# Mutational analysis of a minibinder against a Bacilli mobile element protein

A helix-borne phenylalanine, with a tyrosine and two arginines close by, was the most distinctive residue of the site examined on the target, a mobile element protein from Bacilli. Variants of a 93-residue minibinder were each compared with the parent sequence, meaning the best design up to that round. All structures and changes in binding were computed, and none was measured.

Target sequence: MSTSSPIKNQEKLRELKNLWDKTSKKYVLIDFMLNTGLRVSDVLSTKVGTVLHGEYIGIEQKTNKPKRFQLNAGIQLIIRDYIIANDLQENDYLFPSNKNPEKPISRYQAFRIVQESGDLIGLKLSPHSLRKTFGYLHYKRTNDVSLLMKVFNHSSPAVTLSYIGLDEETMQNEIYNHYI

Starting design: MSEDDADAIEDILDLFAFLIAAIEKGASQKVLDKILDELRSLEKKYPDIMRVLLKHFDEIKPLLKEFLKADGDDAAFKKVTALGIRKVAEARQ

In silico complex, binder last:
Amino acid sequence: MSTSSPIKNQEKLRELKNLWDKTSKKYVLIDFMLNTGLRVSDVLSTKVGTVLHGEYIGIEQKTNKPKRFQLNAGIQLIIRDYIIANDLQENDYLFPSNKNPEKPISRYQAFRIVQESGDLIGLKLSPHSLRKTFGYLHYKRTNDVSLLMKVFNHSSPAVTLSYIGLDEETMQNEIYNHYI
Amino acid sequence: MSEDDADAIEDILDLFAFLIAAIEKGASQKVLDKILDELRSLEKKYPDIMRVLLKHFDEIKPLLKEFLKADGDDAAFKKVTALGIRKVAEARQ
């Protein structure tokens, strides 16, 4: 499995979510990526105020466009407990650097946290594989590609389905399964 | 430039940075091989992108070193991704 593939196995997802203490930076970083689908640059630029009121309200750095969506109840609770346990304030980064709290953790540190977590569960993971996992799980739950096209800024359903690991072979298997 | 291509450029540049950092820290051959295996996987899927980024590595490497020196600062990473995106776009003209 390449580092850019989504996690499709439910047991592996459970292992991943049980690795770290739920108020730790490691846990919340991974849980936030899995439950928002954000690019790592947008994850790292997130401030407490961005997510404080049950919504994500920010600017996507790659496109410089506003991005606003409702956070699910599970991630809201996790963020709240994390903010309290780590004494974070509205203007703090959600994932501050220990060395320089006025900056977020680096892309290198975020990548290493995700890679370490993958190694512990026997998968090769990257921030992109967590973003793709968000898209895959959303699609499997809803069968709705339209929101994902907006989240991933894709112009066609085929591009989005391929991105989340529903390539041509997988799409044909879905068609076959609906024959009956 | 597709979103998938932009993601590939970012992944390759992150791995280039990780490789540079690993070499400078004297990492074991096992660590280096893991990074190289990921780069080979991306090369198989995006050979034109990899070719362009390798062709311009002399320009890219100083920006990757700035990124590492800045403790992985996102603004520094944007500089190198902007260069990579520009070089791929130019090569496709």

## Binder helices 1 and 2

Round 1 changed D to F at position 14, in helix 1. The starting design could not be placed reliably on the target, so the aspartate had no assignable contacts. All told, the variant was predicted to bind more weakly and was dropped. It could not be placed either, leaving no contacts to explain the result.

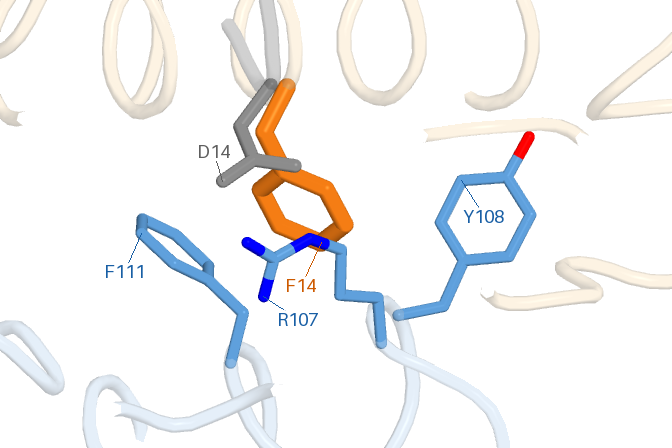
D to F at position 14, with the old side chain in gray, the new one in orange and target residues R107, Y108 and F111 in blue. Only one of the repeated predictions is pictured each time, with dashes for its possible hydrogen bonds; only those that persist from model to model count as bonds in the text.

Round 2 combined D to F at position 14 with E to Y at position 38, in helix 2, again with no earlier contacts to compare. Predicted binding improved, and the variant became the parent sequence. F14 rested against target R107 and F111. Y38 lay against target T3, Q115, D119 and K124, hydrogen bonding to D119 and the L123 backbone. Since F14 alone had not helped, the tyrosine probably supplied a needed anchor through its ring and hydroxyl, although it was never tested without F14.

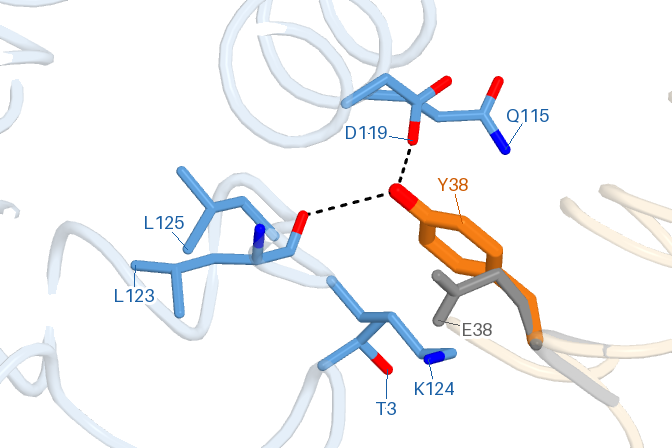
E to Y at position 38 near target T3, Q115, D119, L123 and K124, with the old binder overlaid on the new pose.

## Charged residues along the binder's face

Round 3 changed D to L at position 11 and D to T at position 74. D11, in helix 1, had hydrogen bonded to target T3 and S126 and touched F111 and H128; D74, in helix 4, had formed a salt bridge with target R107. Predicted affinity fell sharply, and the pair was discarded. No reliable binding mode remained. Lost polar pairing was a plausible cause, but neither mutation could be singled out.

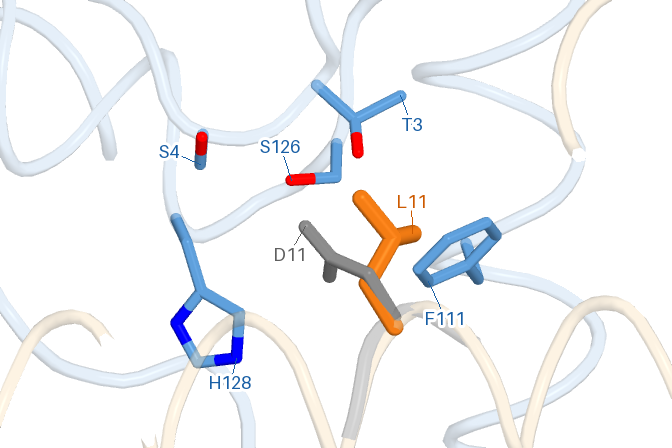
D to L at position 11, overlaid on the parent's pose near target T3, F111, S126 and H128.

Round 4 changed K to S at position 45, where the helix 2 lysine had grazed target S2, S4 and S5. Versus the parent sequence, the variant was modelled as about an equally good binder, and lysine was retained. The serine only brushed target S2, and binder D74 lost its packing against target R107. The lysine's light contacts apparently contributed little.

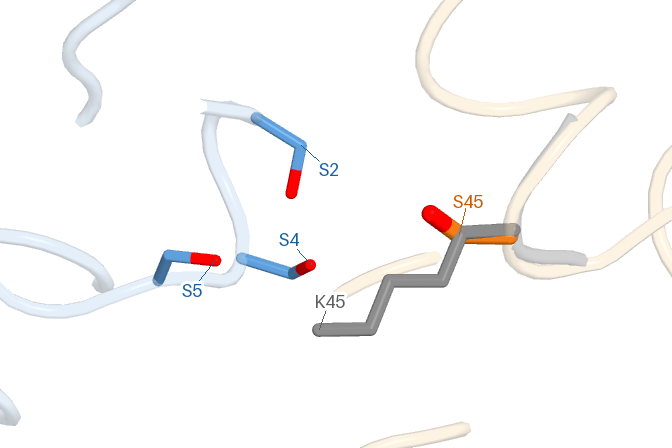
K to S at position 45, with target S2, S4 and S5.

Round 5 changed K to D at position 78, in helix 4, where the lysine had just reached target Q61. This brought an improvement in predicted binding and was carried forward. D78 formed a salt bridge with target R107, so replacing a positive charge with a negative one probably suited the arginine. Binder D74 also gained backbone-mediated hydrogen bonds with R107, binder F77 lost contact with it, and binder F14 reached target Y108.

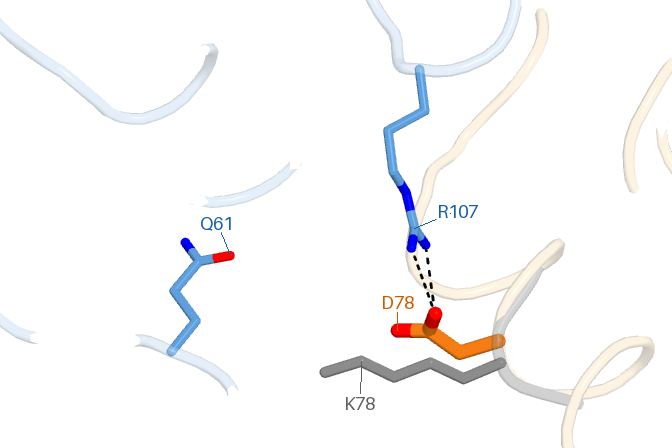
K to D at position 78, with target Q61 and R107.

## Helix 1 and the surroundings of target R107

Round 6 changed A to L at position 21, where the alanine had lightly touched target Y108. According to the prediction, the binder became far worse at holding the target, and alanine stayed. The variant had no dependable placement, perhaps because leucine needed more room than the site offered.

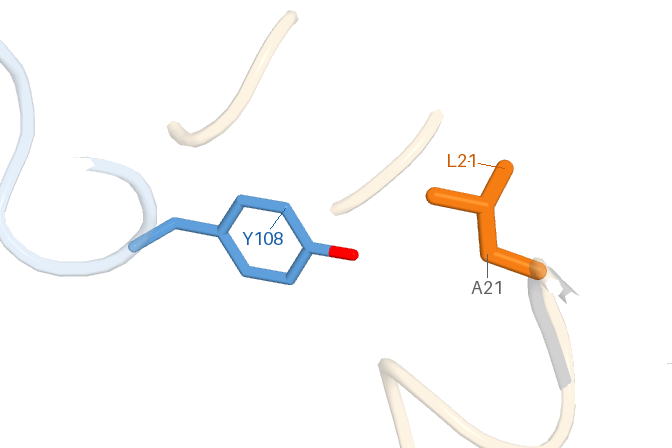
A to L at position 21, overlaid on the parent's pose beside target Y108.

Round 7 changed E to K at position 3. The glutamate had formed salt bridges with target R39 and R131, hydrogen bonded to H154 and leaned on Y163. Overall, the variant was predicted to bind more weakly and was set aside. Lysine kept only the Y163 contact and put a positive charge near R39, probably turning attraction into repulsion.

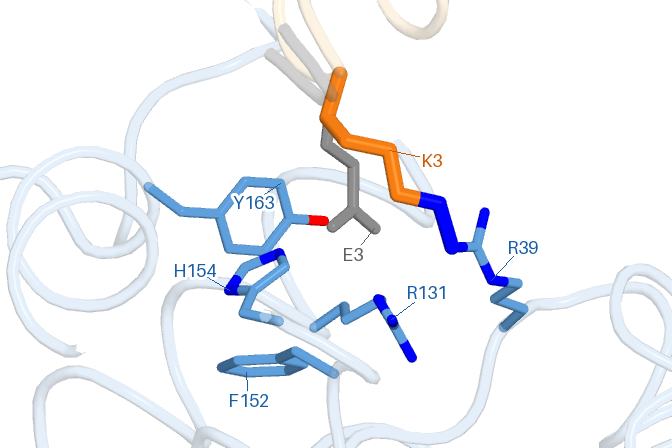
E to K at position 3, with target R39, R131, H154 and Y163.

Round 8 changed F to Q at position 14, whose ring had lain against target R107, Y108 and F111. The result was much poorer predicted binding, so phenylalanine remained. The complex was no longer well defined, suggesting that a flexible amide could not replace the ring's broad nonpolar surface.

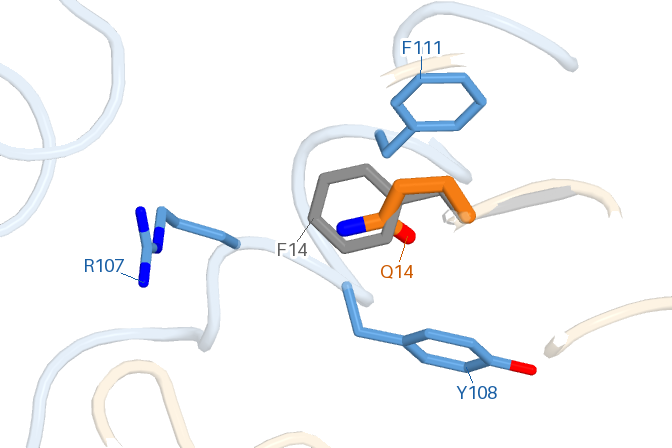
F to Q at position 14, overlaid on the parent's pose near target R107, Y108 and F111.

Round 9 changed E to N at position 3, again replacing the partner of target R39, R131, H154 and Y163. Computed affinity decreased, and the mutation was dropped. Asparagine preserved only the hydrogen bond to H154. Together with round 7, this suggested that the negative charge itself mattered, since even a neutral replacement carried a cost.

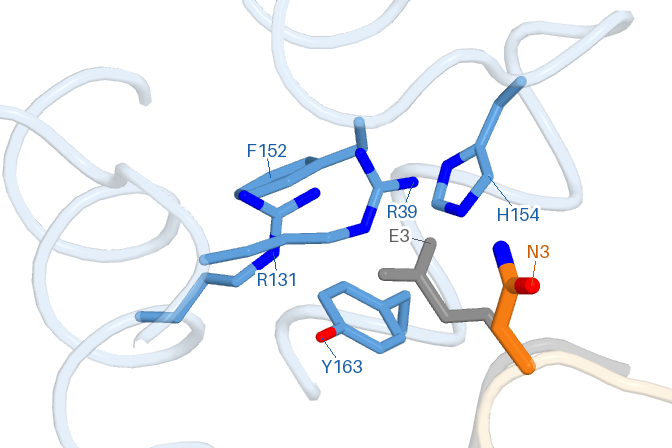
E to N at position 3, with target R39, R131, H154 and Y163.

Round 10 changed D to P at position 74. The aspartate had engaged target R107 through packing, a salt bridge and hydrogen bonds involving both backbones. Against the parent sequence, the variant was predicted to be much the weaker binder and was rejected. It adopted no reliable pose. Proline lacks both a charge and a backbone NH, and may also have distorted helix 4.

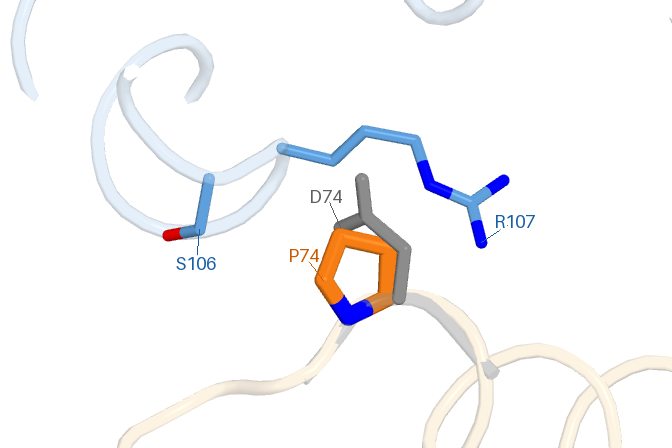
D to P at position 74, overlaid on the parent's pose near target S106 and R107.

Round 11 changed E to F at position 10, where the glutamate had hydrogen bonded to target H128. A steep decline in predicted binding followed, and glutamate was kept. With no trustworthy complex to inspect, the cause was uncertain, but a bulky ring may have crowded this polar contact site.

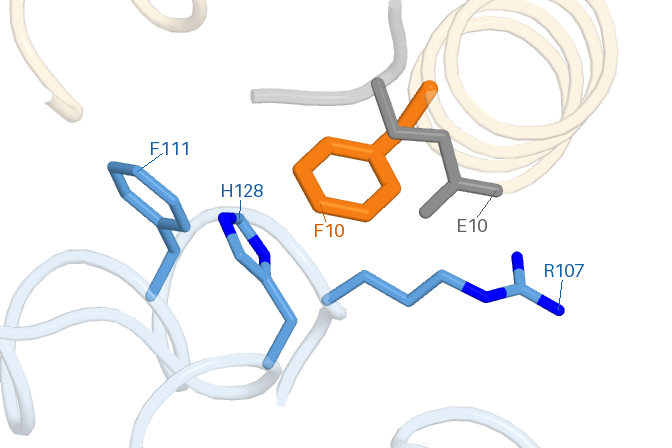
E to F at position 10, overlaid on the parent's pose near target R107, F111 and H128.

## The target helix around Y108

Round 12 changed F to Q at position 18, where the helix 1 phenylalanine had contacted target Y108, F111 and R112. In the prediction, the binder became far better at holding the target, and the mutation entered the parent sequence. Q18 stayed against Y108 and hydrogen bonded to target Q115. Binder L15, D37 and L42 gained packing against target F111, K124 and S2, respectively. The slimmer, polar side chain probably satisfied Q115 while letting both helices settle closer.

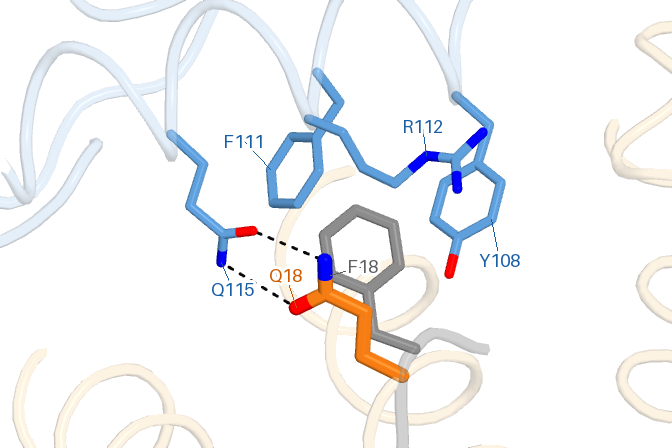
F to Q at position 18, with target Y108, F111, R112 and Q115.

Round 13 changed Q to M at position 18, replacing the glutamine that touched target Y108 and bonded to Q115. All told, the variant was predicted to bind far more weakly, and glutamine stayed. Methionine contacted target Y108, F111, R112 and Q115 but made no hydrogen bond, and the packing by binder D37 and L42 disappeared. As with phenylalanine, wider nonpolar contact seemed a poor substitute for a matched polar partner.

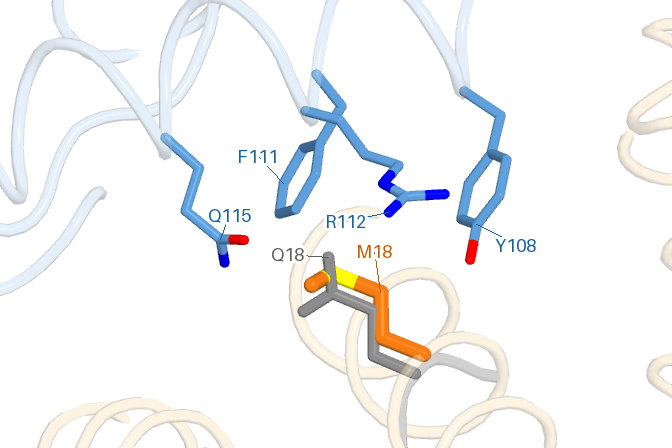
Q to M at position 18, with target Y108, F111, R112 and Q115.

## The target's N-terminus and K124

Round 14 changed S to H at position 41, where the helix 2 serine had sat against target S2 and K124. Predicted binding was poorer, and serine was retained. Histidine touched only K124, while binder D11 lost its hydrogen bond to target T3 and binder L42 lost target S2. The larger ring may have displaced the target's N-terminal segment.

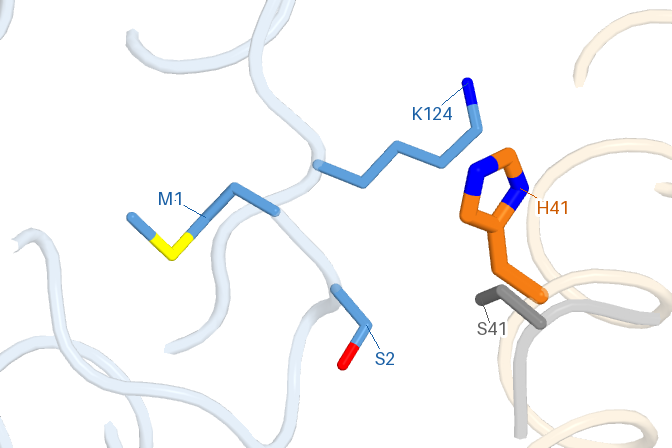
S to H at position 41, with target M1, S2 and K124.

## Binder residues facing target R107

Round 15 changed D to Y at position 74, where the aspartate had touched target S106 and held R107 through a salt bridge and hydrogen bonds. Modelled affinity decreased, and the parent sequence stood. Tyrosine lay against target L44 and R107 without those polar bonds, and the salt bridge from binder D71 to target K99 was also lost. Consistent with the proline result, this position appeared to favor an acid, whose loss new packing did not offset.

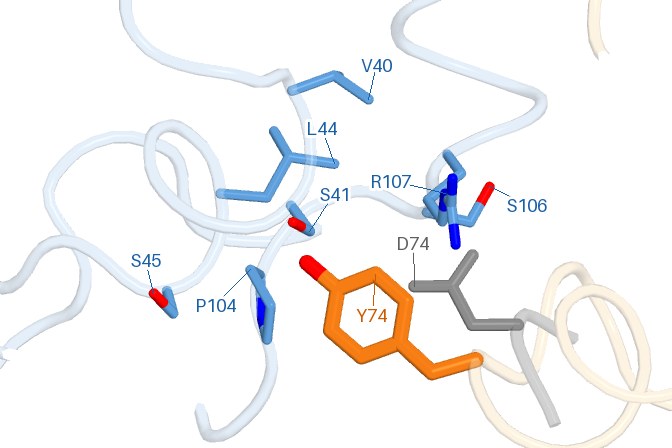
D to Y at position 74, with target L44, S106 and R107.

Round 16 changed F to E at position 14, removing the ring that met target R107, Y108 and F111. Versus the parent sequence, the variant was predicted to be a far weaker binder and was discarded. Glutamate still touched R107 and F111 and added a salt bridge to R107, but it lost Y108, and binder S41 and L42 lost target S2. As in round 8, aromatic packing seemed more valuable here than polar contact.

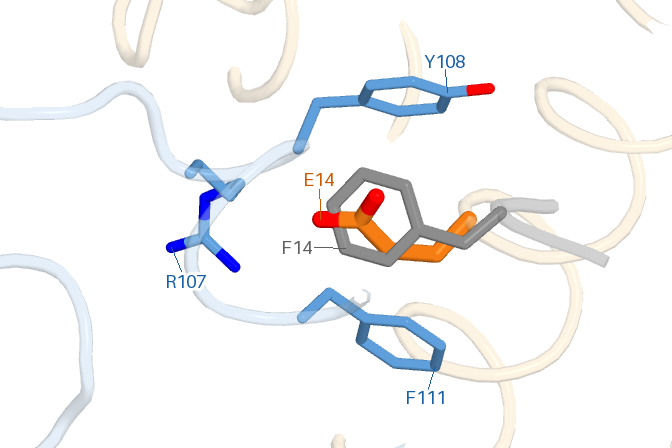
F to E at position 14, with target R107, Y108 and F111.

## The whole interface

The best design was the round 12 variant, predicted to bind far better than the start. It carried D to F at position 14, F to Q at position 18, E to Y at position 38 and K to D at position 78.

Final design: MSEDDADAIEDILFLFAQLIAAIEKGASQKVLDKILDYLRSLEKKYPDIMRVLLKHFDEIKPLLKEFLKADGDDAAFDKVTALGIRKVAEARQ

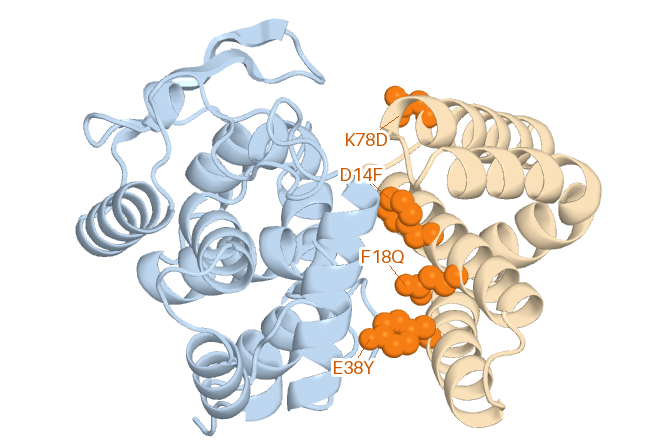
The final complex, with the target in pale blue, the binder in pale orange and side chains that differ from the start as orange spheres.

The predictions favored aromatic anchors surrounded by specific polar contacts. Binder F14 covered target R107, Y108 and F111, while binder Y38 combined packing with a hydrogen bond to target D119. At binder position 18, a glutamine bonded to target Q115 was preferred over either nonpolar residue tried.

Acidic binder residues suited the target's basic and polar groups: E3 for R39 and R131, D74 and D78 for R107, E10 for H128, and possibly D11 for T3 and S126. Small side chains were favored at binder positions 21 and 41, whereas position 45 accepted lysine or serine. The changes to avoid were removing those acids, enlarging the small residues, making position 14 polar and making position 18 hydrophobic.